How does a protein grip a surface that offers hydrogen-bonding groups right beside greasy ones? Covering a hydrophobic side chain releases ordered water, but covering a polar group costs energy unless a new partner replaces the water it loses. Our target, a BslA/BslB family hydrophobin from Bacillaceae, poses this problem with a site of strands and loops where threonines and asparagines mix with valine and aromatic rings. The binder is a nanobody. All structures and outcomes here come from computation, so real binding may differ.

Target sequence: MVTKSATYSSGQIQMIRLDYFANTTFVNGTLTIQLPSEITVTSADSVGPFGQWRQITVSEISNNGHTLTFTGLNGNGDFALQLNSKVIPAKGSYEITVSADADGSGNSYLVDSEIVTLISQ

Starting nanobody: EVQLQESGGGLVQAGGSLRLSCAASGSLSNYKEMGWYRQAPGKQREVVAVILSDDRTAYVDSVKGRFTISRDNAKNTVYLQMNSLKPEDTAVYYCNVKGLTRPGDQEWGKGTLVTVSS

Co-folded model of the target and the binder:
Amino acid sequence: MVTKSATYSSGQIQMIRLDYFANTTFVNGTLTIQLPSEITVTSADSVGPFGQWRQITVSEISNNGHTLTFTGLNGNGDFALQLNSKVIPAKGSYEITVSADADGSGNSYLVDSEIVTLISQ
Amino acid sequence: EVQLQESGGGLVQAGGSLRLSCAASGSLSNYKEMGWYRQAPGKQREVVAVILSDDRTAYVDSVKGRFTISRDNAKNTVYLQMNSLKPEDTAVYYCNVKGLTRPGDQEWGKGTLVTVSS
Repeated sequence: MVTKSATYSSGQIQMIRLDYFANTTFVNGTLTIQLPSEITVTSADSVGPFGQWRQITVSEISNNGHTLTFTGLNGNGDFALQLNSKVIPAKGSYEITVSADADGSGNSYLVDSEIVTLISQ
Repeated sequence: EVQLQESGGGLVQAGGSLRLSCAASGSLSNYKEMGWYRQAPGKQREVVAVILSDDRTAYVDSVKGRFTISRDNAKNTVYLQMNSLKPEDTAVYYCNVKGLTRPGDQEWGKGTLVTVSS
């Protein structure tokens, strides 16, 4: 699994990019992303599971725009999230949690949780 | 770095069976996942089935109950038993092995064609 830190400019409107690399193959798997309360996802944002870019659907969004859940995932490699036109929050450090269940069983051959840090400066 | 060679592809009528084999040039003990993928004309390569180093398996919904992945570590070979074949299963089938440490830590076979006639 790959852990990343990314740096953005406080108060600016920027695209936030998150990459999670799935070396173990997802077979009907689930990926959950928890965003800090300062960052809100909408259906105007994009997801690229294993190179298959599309718009995020309303059913994938919960917790007032702070949780994403992607189910039925098949594939491996780069899982990317692209949050468009976001106002970068106040200077500080913000944690994004990525949780993977590669076969959707809860007892999968890969259940993993990673933290990605968004740095606003 | 192992080399992978698939065999067992061919032409079969719908409802028939085929067994694919994937022979590795060396030990598979350093790989945590082995799998079968397929690519139909004009489509992207998709996962079919995987087997982990502890022999746990997973299958995409379209093949569950019809396909079985297995391995024989003594022979450095991974198998795919394909039963109740459908025309939709027609594709080039690729064997793959993956380690855990980085994105490029995997090997692919050259593929074997499976054609299922209606």

Residues are numbered sequentially along each chain, without an antibody numbering scheme. Every substitution is in the binder, and each step is made on, and compared with, the best design so far.

Problem: Glu33 in CDR1 lies against the target's Thr25 and hydrogen-bonds to its backbone and side chain. What does p.Glu33His do?

Solution: The predicted effect is strongly negative, and no reliable complex emerges. Histidine can form hydrogen bonds, but its ring probably cannot reproduce the geometry of the carboxylate.

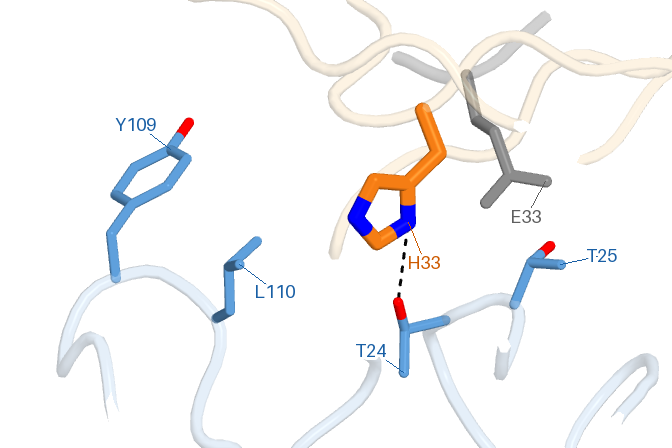
The site of p.Glu33His, with the old side chain in gray, the new one in orange, and target Thr24, Thr25, Tyr109 and Leu110 in blue. In every panel, a dashed line is a polar contact in that particular model; the text counts only contacts that most of the models share.

Problem: Leu100 in CDR3 has no lasting contact with the target. What follows from p.Leu100Tyr?

Solution: The modelled interaction is essentially unchanged, and leucine stays. Tyrosine finds no steady partner either, so its ring seems to add little, although a few contacts rearrange elsewhere.

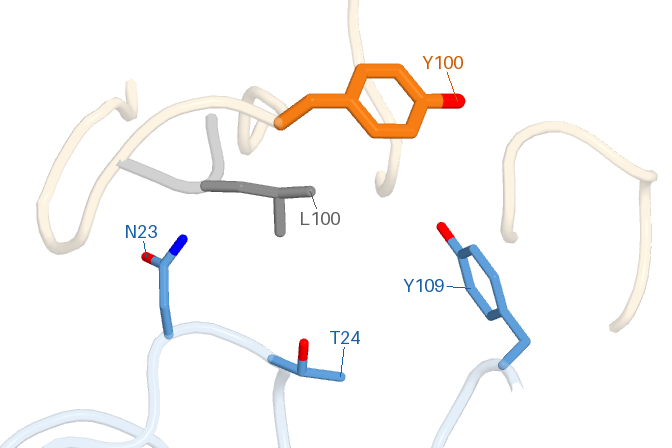
The substitution p.Leu100Tyr, with target Asn23, Thr24 and Tyr109.

Problem: Arg102, also in CDR3, only grazes the target's Asn23. How does p.Arg102Tyr fare?

Solution: It is computed to be favorable and is carried forward. Tyr102 rests against the target's Phe21, Asn23 and Asn76 and hydrogen-bonds to Asn76. A flat ring probably covers this patch of aromatic and amide groups better than a flexible, charged chain. The framework also gains contacts: binder Gln44 with target Gln52, Val60 with Asn74, and a backbone hydrogen bond from Tyr59 to Asn28.

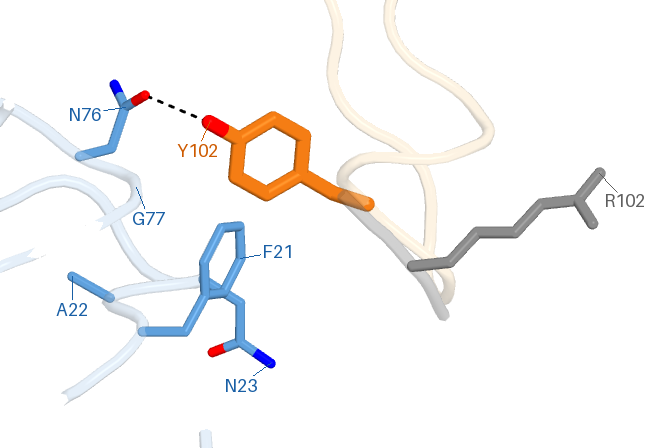
The substitution p.Arg102Tyr, with the old binder laid onto the new pose beside target Phe21, Asn23 and Asn76.

Problem: With Tyr102 in place, Glu33 still hydrogen-bonds to the target's Thr25. What happens with p.Glu33Tyr?

Solution: The modelled interaction gets much weaker, with no dependable binding arrangement. A hydroxyl at the end of a bulky ring is likely a poor stand-in for a carboxylate.

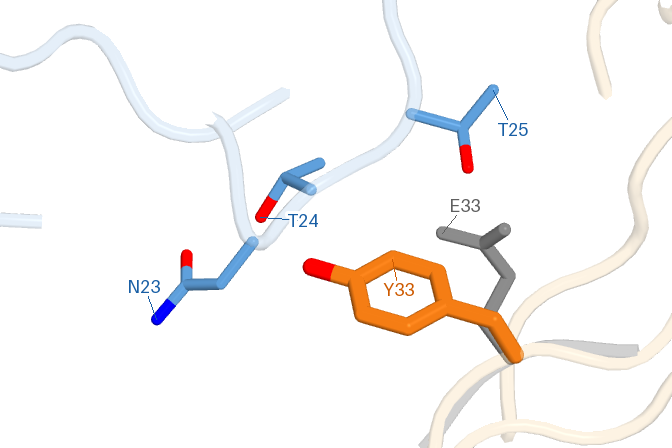
The p.Glu33Tyr variant laid onto the earlier pose, with target Asn23, Thr24 and Thr25.

Problem: Val50 in CDR2 sits against the target's Thr25 and Val27. What is the effect of p.Val50Glu?

Solution: It is computed to be highly unfavorable, and the binder's placement becomes uncertain. Glutamate would presumably bury a charge against methyl groups, with nothing to repay the loss of water.

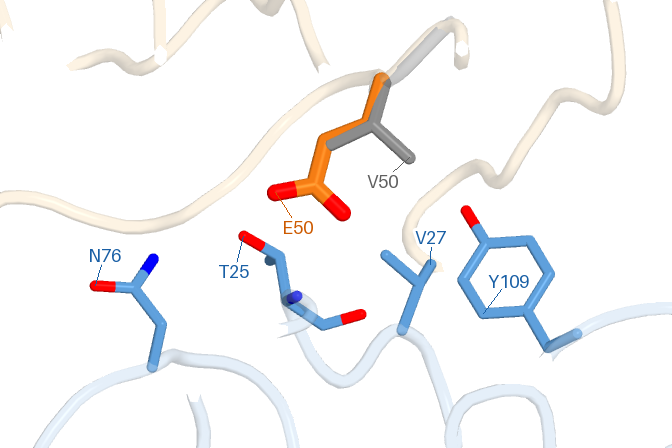
The p.Val50Glu variant laid onto the earlier pose, with target Thr25, Val27, Asn76 and Tyr109.

Problem: Take the same valine, touching target Thr25 and Val27. What about p.Val50Phe?

Solution: The predicted effect is strongly negative. Phenylalanine touches the same residues, but the binder's Tyr59 loses its bond to Asn28, and Val60 moves from Asn74 to Val27. The ring may be too bulky to let the surfaces settle together.

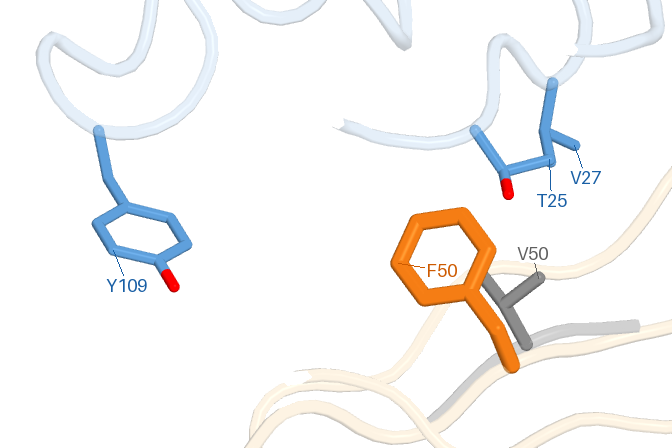
The substitution p.Val50Phe, with target Thr25, Val27 and Tyr109.

Problem: Ala58 in CDR2 contacts the target's Val27 and Tyr109. What does p.Ala58Lys bring?

Solution: The predicted effect is about neutral, so alanine remains. Lysine lies along the target's Val27 and Asp103 and hydrogen-bonds to the Thr25 backbone. There is evidently room for a longer chain, but its gains may be offset by the cost of partly burying a charge and by lost contacts, with Tyr109 here and between binder Val50 and Val27.

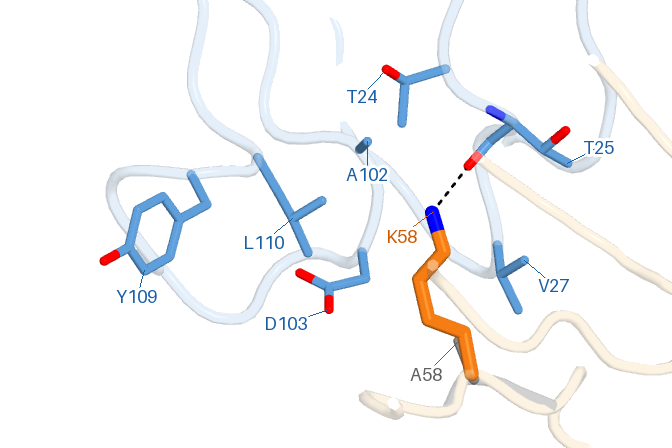
The substitution p.Ala58Lys, with target Thr25, Val27, Asp103 and Tyr109.

Problem: Return to Glu33 and its hydrogen bonds with target Thr25. How does the amide of p.Glu33Asn compare?

Solution: The modelled interaction weakens sharply, and no convincing pose is found. Asparagine is shorter and uncharged, so it may lack both the reach and the accepting strength of glutamate.

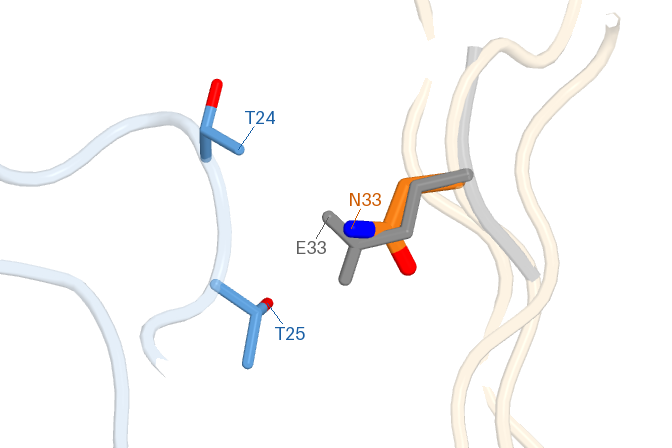
The p.Glu33Asn variant laid onto the earlier pose, with target Thr24 and Thr25.

Problem: Glu33 meets target Thr25 through polar atoms. What comes of p.Glu33Leu?

Solution: This is computed to be very unfavorable, and the complex is left poorly defined. Leucine is close to glutamate in size, but its side chain cannot hydrogen-bond, which would likely leave the threonine's polar groups unpaired.

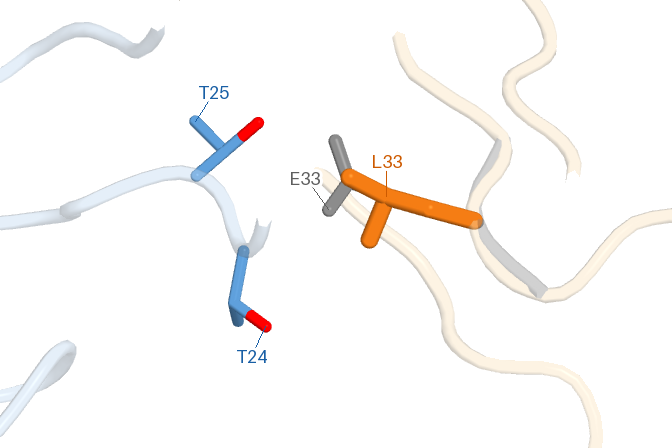
The p.Glu33Leu variant laid onto the earlier pose, with target Thr24 and Thr25.

Problem: Glu33 presents a negative charge to target Thr25. What if p.Glu33Lys reverses it?

Solution: The predicted effect is heavily negative, without a trustworthy pose. Lysine's ammonium group only donates hydrogen bonds, whereas this spot appears to need an acceptor.

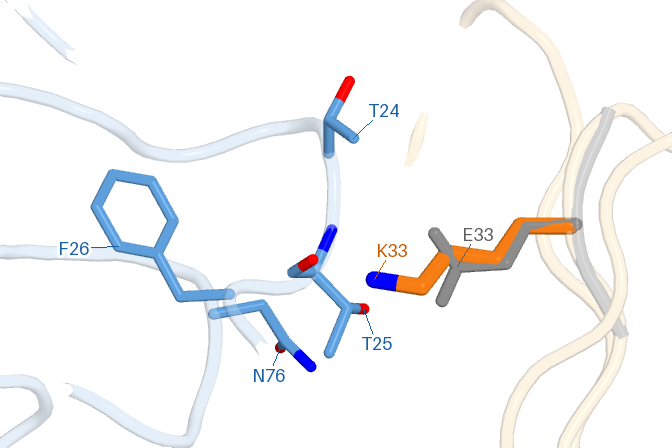
The p.Glu33Lys variant laid onto the earlier pose, with target Thr24, Thr25, Phe26 and Asn76.

Problem: Glu33 spans the gap to the backbone and hydroxyl of target Thr25. What results from p.Glu33Ser?

Solution: The modelled interaction gets far weaker, and again the binder has no clear placement. Serine is probably too short. Since small, large, nonpolar and positive replacements all fare badly, glutamate's combination of length and carboxylate seems to be what counts.

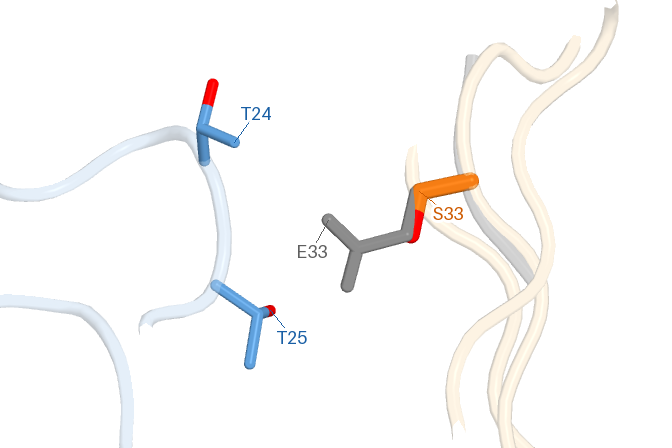
The p.Glu33Ser variant laid onto the earlier pose, with target Thr24 and Thr25.

Problem: Ala58 offers only a methyl group to target Val27 and Tyr109. Where does p.Ala58Ile lead?

Solution: It is computed to be strongly unfavorable. Isoleucine reaches the target's Val27, Asp103 and Leu110, while the binder's Val50, Tyr59 and Val60 give up contacts with Val27, Asn28 and Asn74, respectively. Because the longer lysine is tolerated, the trouble may be isoleucine's branch at the beta carbon, which puts bulk close to the backbone.

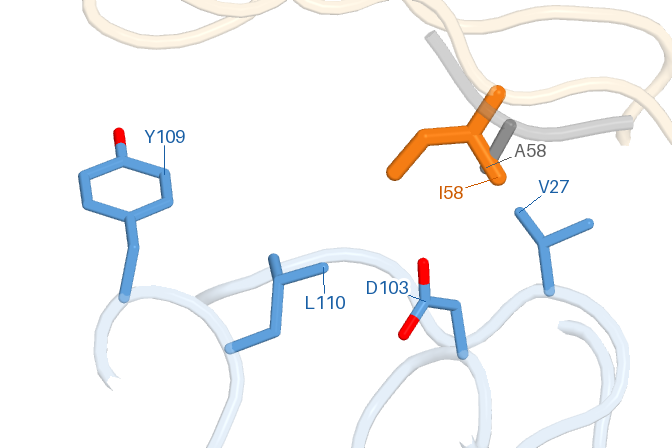
The substitution p.Ala58Ile, with target Val27, Asp103, Tyr109 and Leu110.

Problem: Val50 nestles against target Thr25 and Val27. What difference does p.Val50Leu make?

Solution: The modelled interaction hardly changes, and valine is retained. Leucine keeps the same partners, though the bond from binder Tyr59 to Asn28 disappears. Set beside glutamate and phenylalanine, this suggests a preference for a modest aliphatic side chain.

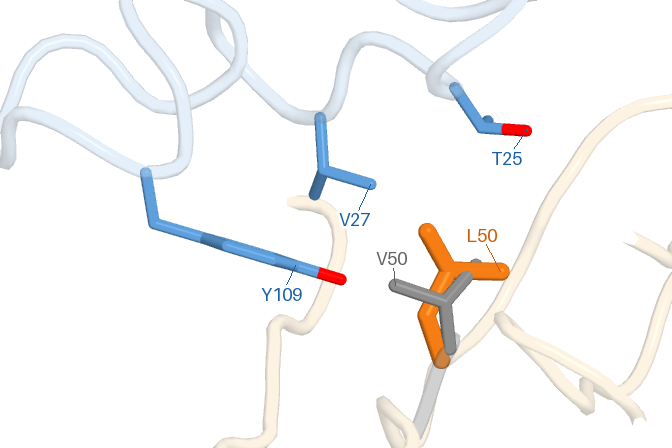
The substitution p.Val50Leu, with target Thr25, Val27 and Tyr109.

Problem: Lys32 in CDR1 hydrogen-bonds to the backbone of the target's Asn23. What is the outcome of p.Lys32Ser?

Solution: The predicted effect is negative. Serine loses that bond and merely brushes the target's Tyr109, and binder Tyr59 also lets go of Asn28. Lysine's length probably matters for delivering a donor to the loop's backbone.

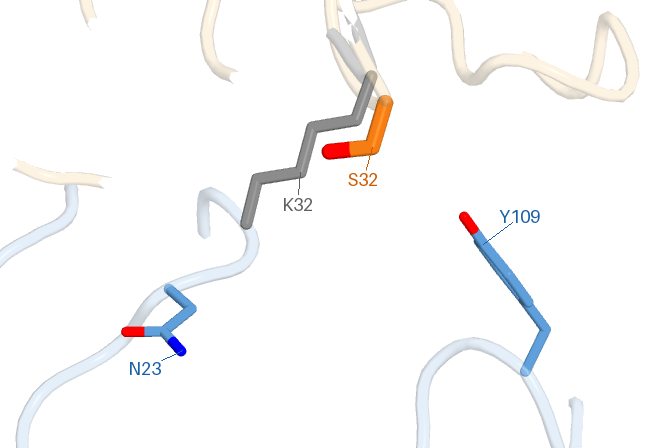
The substitution p.Lys32Ser, with target Asn23 and Tyr109.

Problem: Lys98 in CDR3 makes only glancing contact with the target's Thr25 and Asn76. What does p.Lys98Gln do?

Solution: The modelled interaction gets much weaker, and no pose can be assigned with confidence. Such light contacts do not explain so large a change. The positive charge might help position the binder's Glu33 or shape CDR3, but that is conjecture.

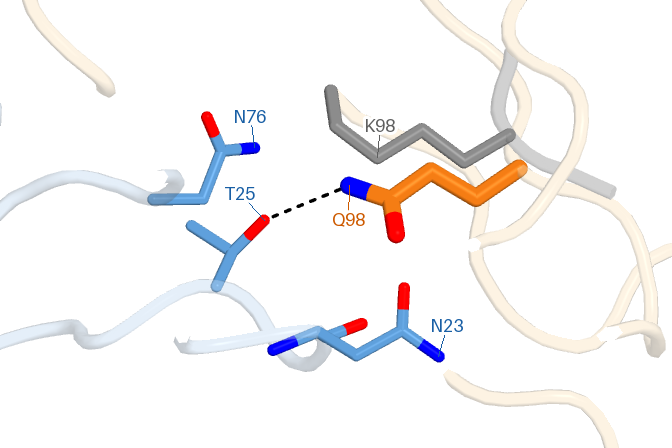
The substitution p.Lys98Gln, with target Asn23, Thr25 and Asn76.

Problem: Tyr102 covers the target's Phe21, Asn23 and Asn76 and hydrogen-bonds to Asn76. What happens when p.Tyr102Phe removes its hydroxyl?

Solution: The predicted effect is roughly neutral, and tyrosine stays. Phenylalanine covers the same residues without the hydrogen bond, while the framework contacts with target Gln52 and Asn74 drop away. The ring itself therefore seems to supply most of the advantage over arginine.

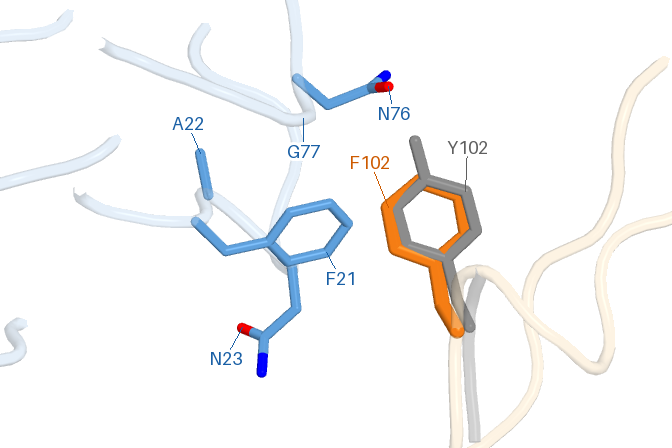
The substitution p.Tyr102Phe, with target Phe21, Asn23 and Asn76.

Problem: Ala58 still touches target Val27 and Tyr109. How does p.Ala58Leu turn out?

Solution: It is computed to be favorable and joins Tyr102 in the best design so far. Leucine presses against the target's Val27 and Asp103, although the contact with Tyr109 is lost, as are those of binder Val50 with Val27 and Tyr59 with Asn28. Leucine branches one carbon farther out than isoleucine and lacks lysine's charge, so it plausibly fills the space without crowding near the backbone.

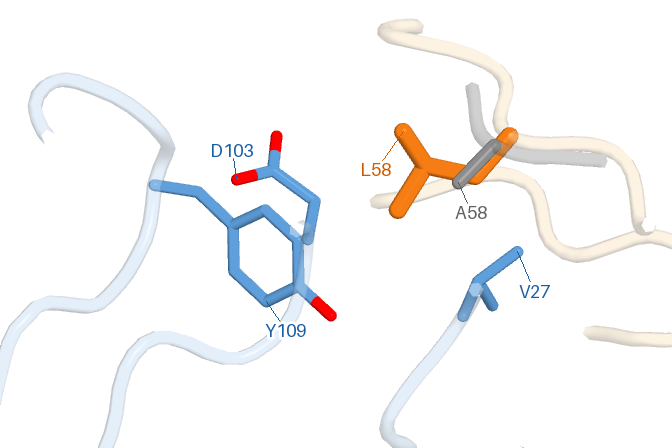
The substitution p.Ala58Leu, with target Val27, Asp103 and Tyr109.

Problem: With Leu58 present, Glu33 keeps its hydrogen bonds to target Thr25. What does p.Glu33Asn do in this setting?

Solution: The predicted effect is strongly negative. This time there is a pose, but it has shifted. Asn33 hydrogen-bonds to the target's Thr25 and the Asn23 backbone and touches Thr24, yet the bond to the Thr25 backbone is gone. The binder's Lys32 loses its bond to Asn23, and Tyr37 its bonds to Thr25 and Asn76. The shorter side chain seems to find partners only at the expense of the surrounding network.

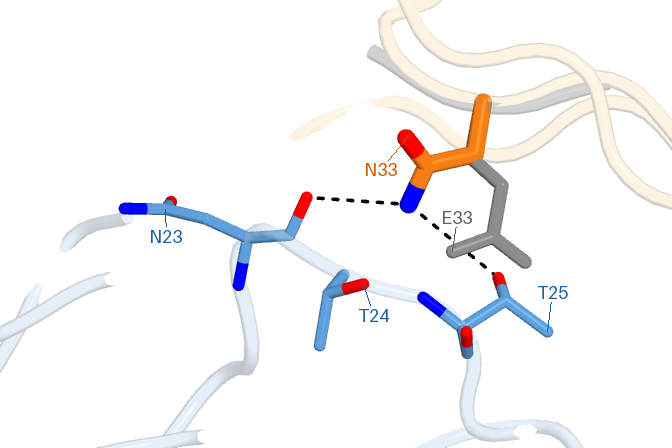
The substitution p.Glu33Asn, with the old binder laid onto the new pose beside target Asn23, Thr24 and Thr25.

Problem: Leu58 rests on the target's Val27 and Asp103. What follows from p.Leu58Val?

Solution: The modelled interaction becomes far weaker. Valine has the same neighbors, so the contacts alone do not account for it. Like isoleucine, however, it branches at the beta carbon, which supports the inference that this shape fits poorly here.

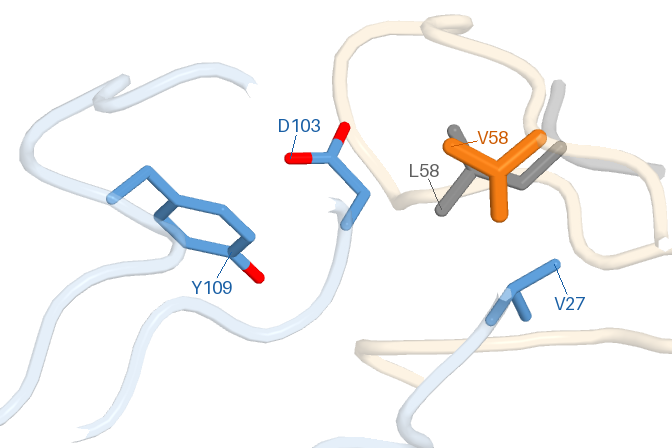
The substitution p.Leu58Val, with target Val27, Asp103 and Tyr109.

The best design overall carries p.Ala58Leu + p.Arg102Tyr. Its modelled interaction is much stronger than that of the starting nanobody, though confidence in the predicted interface is only moderate.

Final nanobody: EVQLQESGGGLVQAGGSLRLSCAASGSLSNYKEMGWYRQAPGKQREVVAVILSDDRTLYVDSVKGRFTISRDNAKNTVYLQMNSLKPEDTAVYYCNVKGLTYPGDQEWGKGTLVTVSS

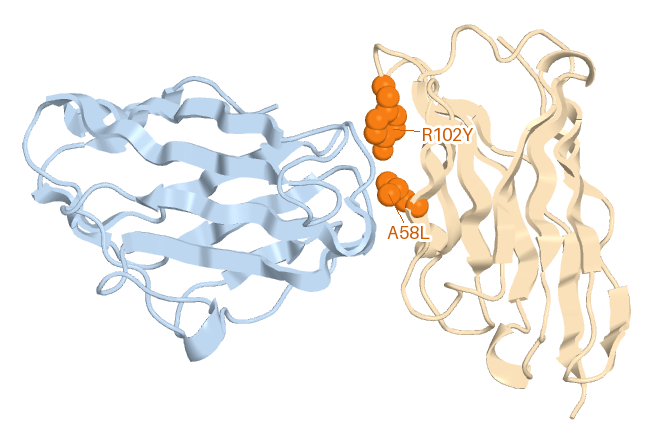
The whole final complex, with the target in pale blue, the binder in pale orange, and the changed side chains Leu58 and Tyr102 as orange spheres.

What, then, does this target want? The predictions favor a polar anchor on its Thr25, made by the binder's Glu33 and accompanied by hydrogen bonds from Tyr37. They also favor keeping Lys32, which reaches the Asn23 backbone, and Lys98, despite its light contact. Around this anchor, they favor nonpolar side chains of the appropriate shape: valine or leucine at binder position 50 against Thr25, leucine at 58 against Val27 and Asp103, and an aromatic ring at 102 over Phe21, Asn23 and Asn76, with its hydroxyl optional. The changes they advise against are replacing Glu33, shortening Lys32, neutralizing Lys98, placing an acid or a bulky ring at 50, and putting a beta-branched residue at 58.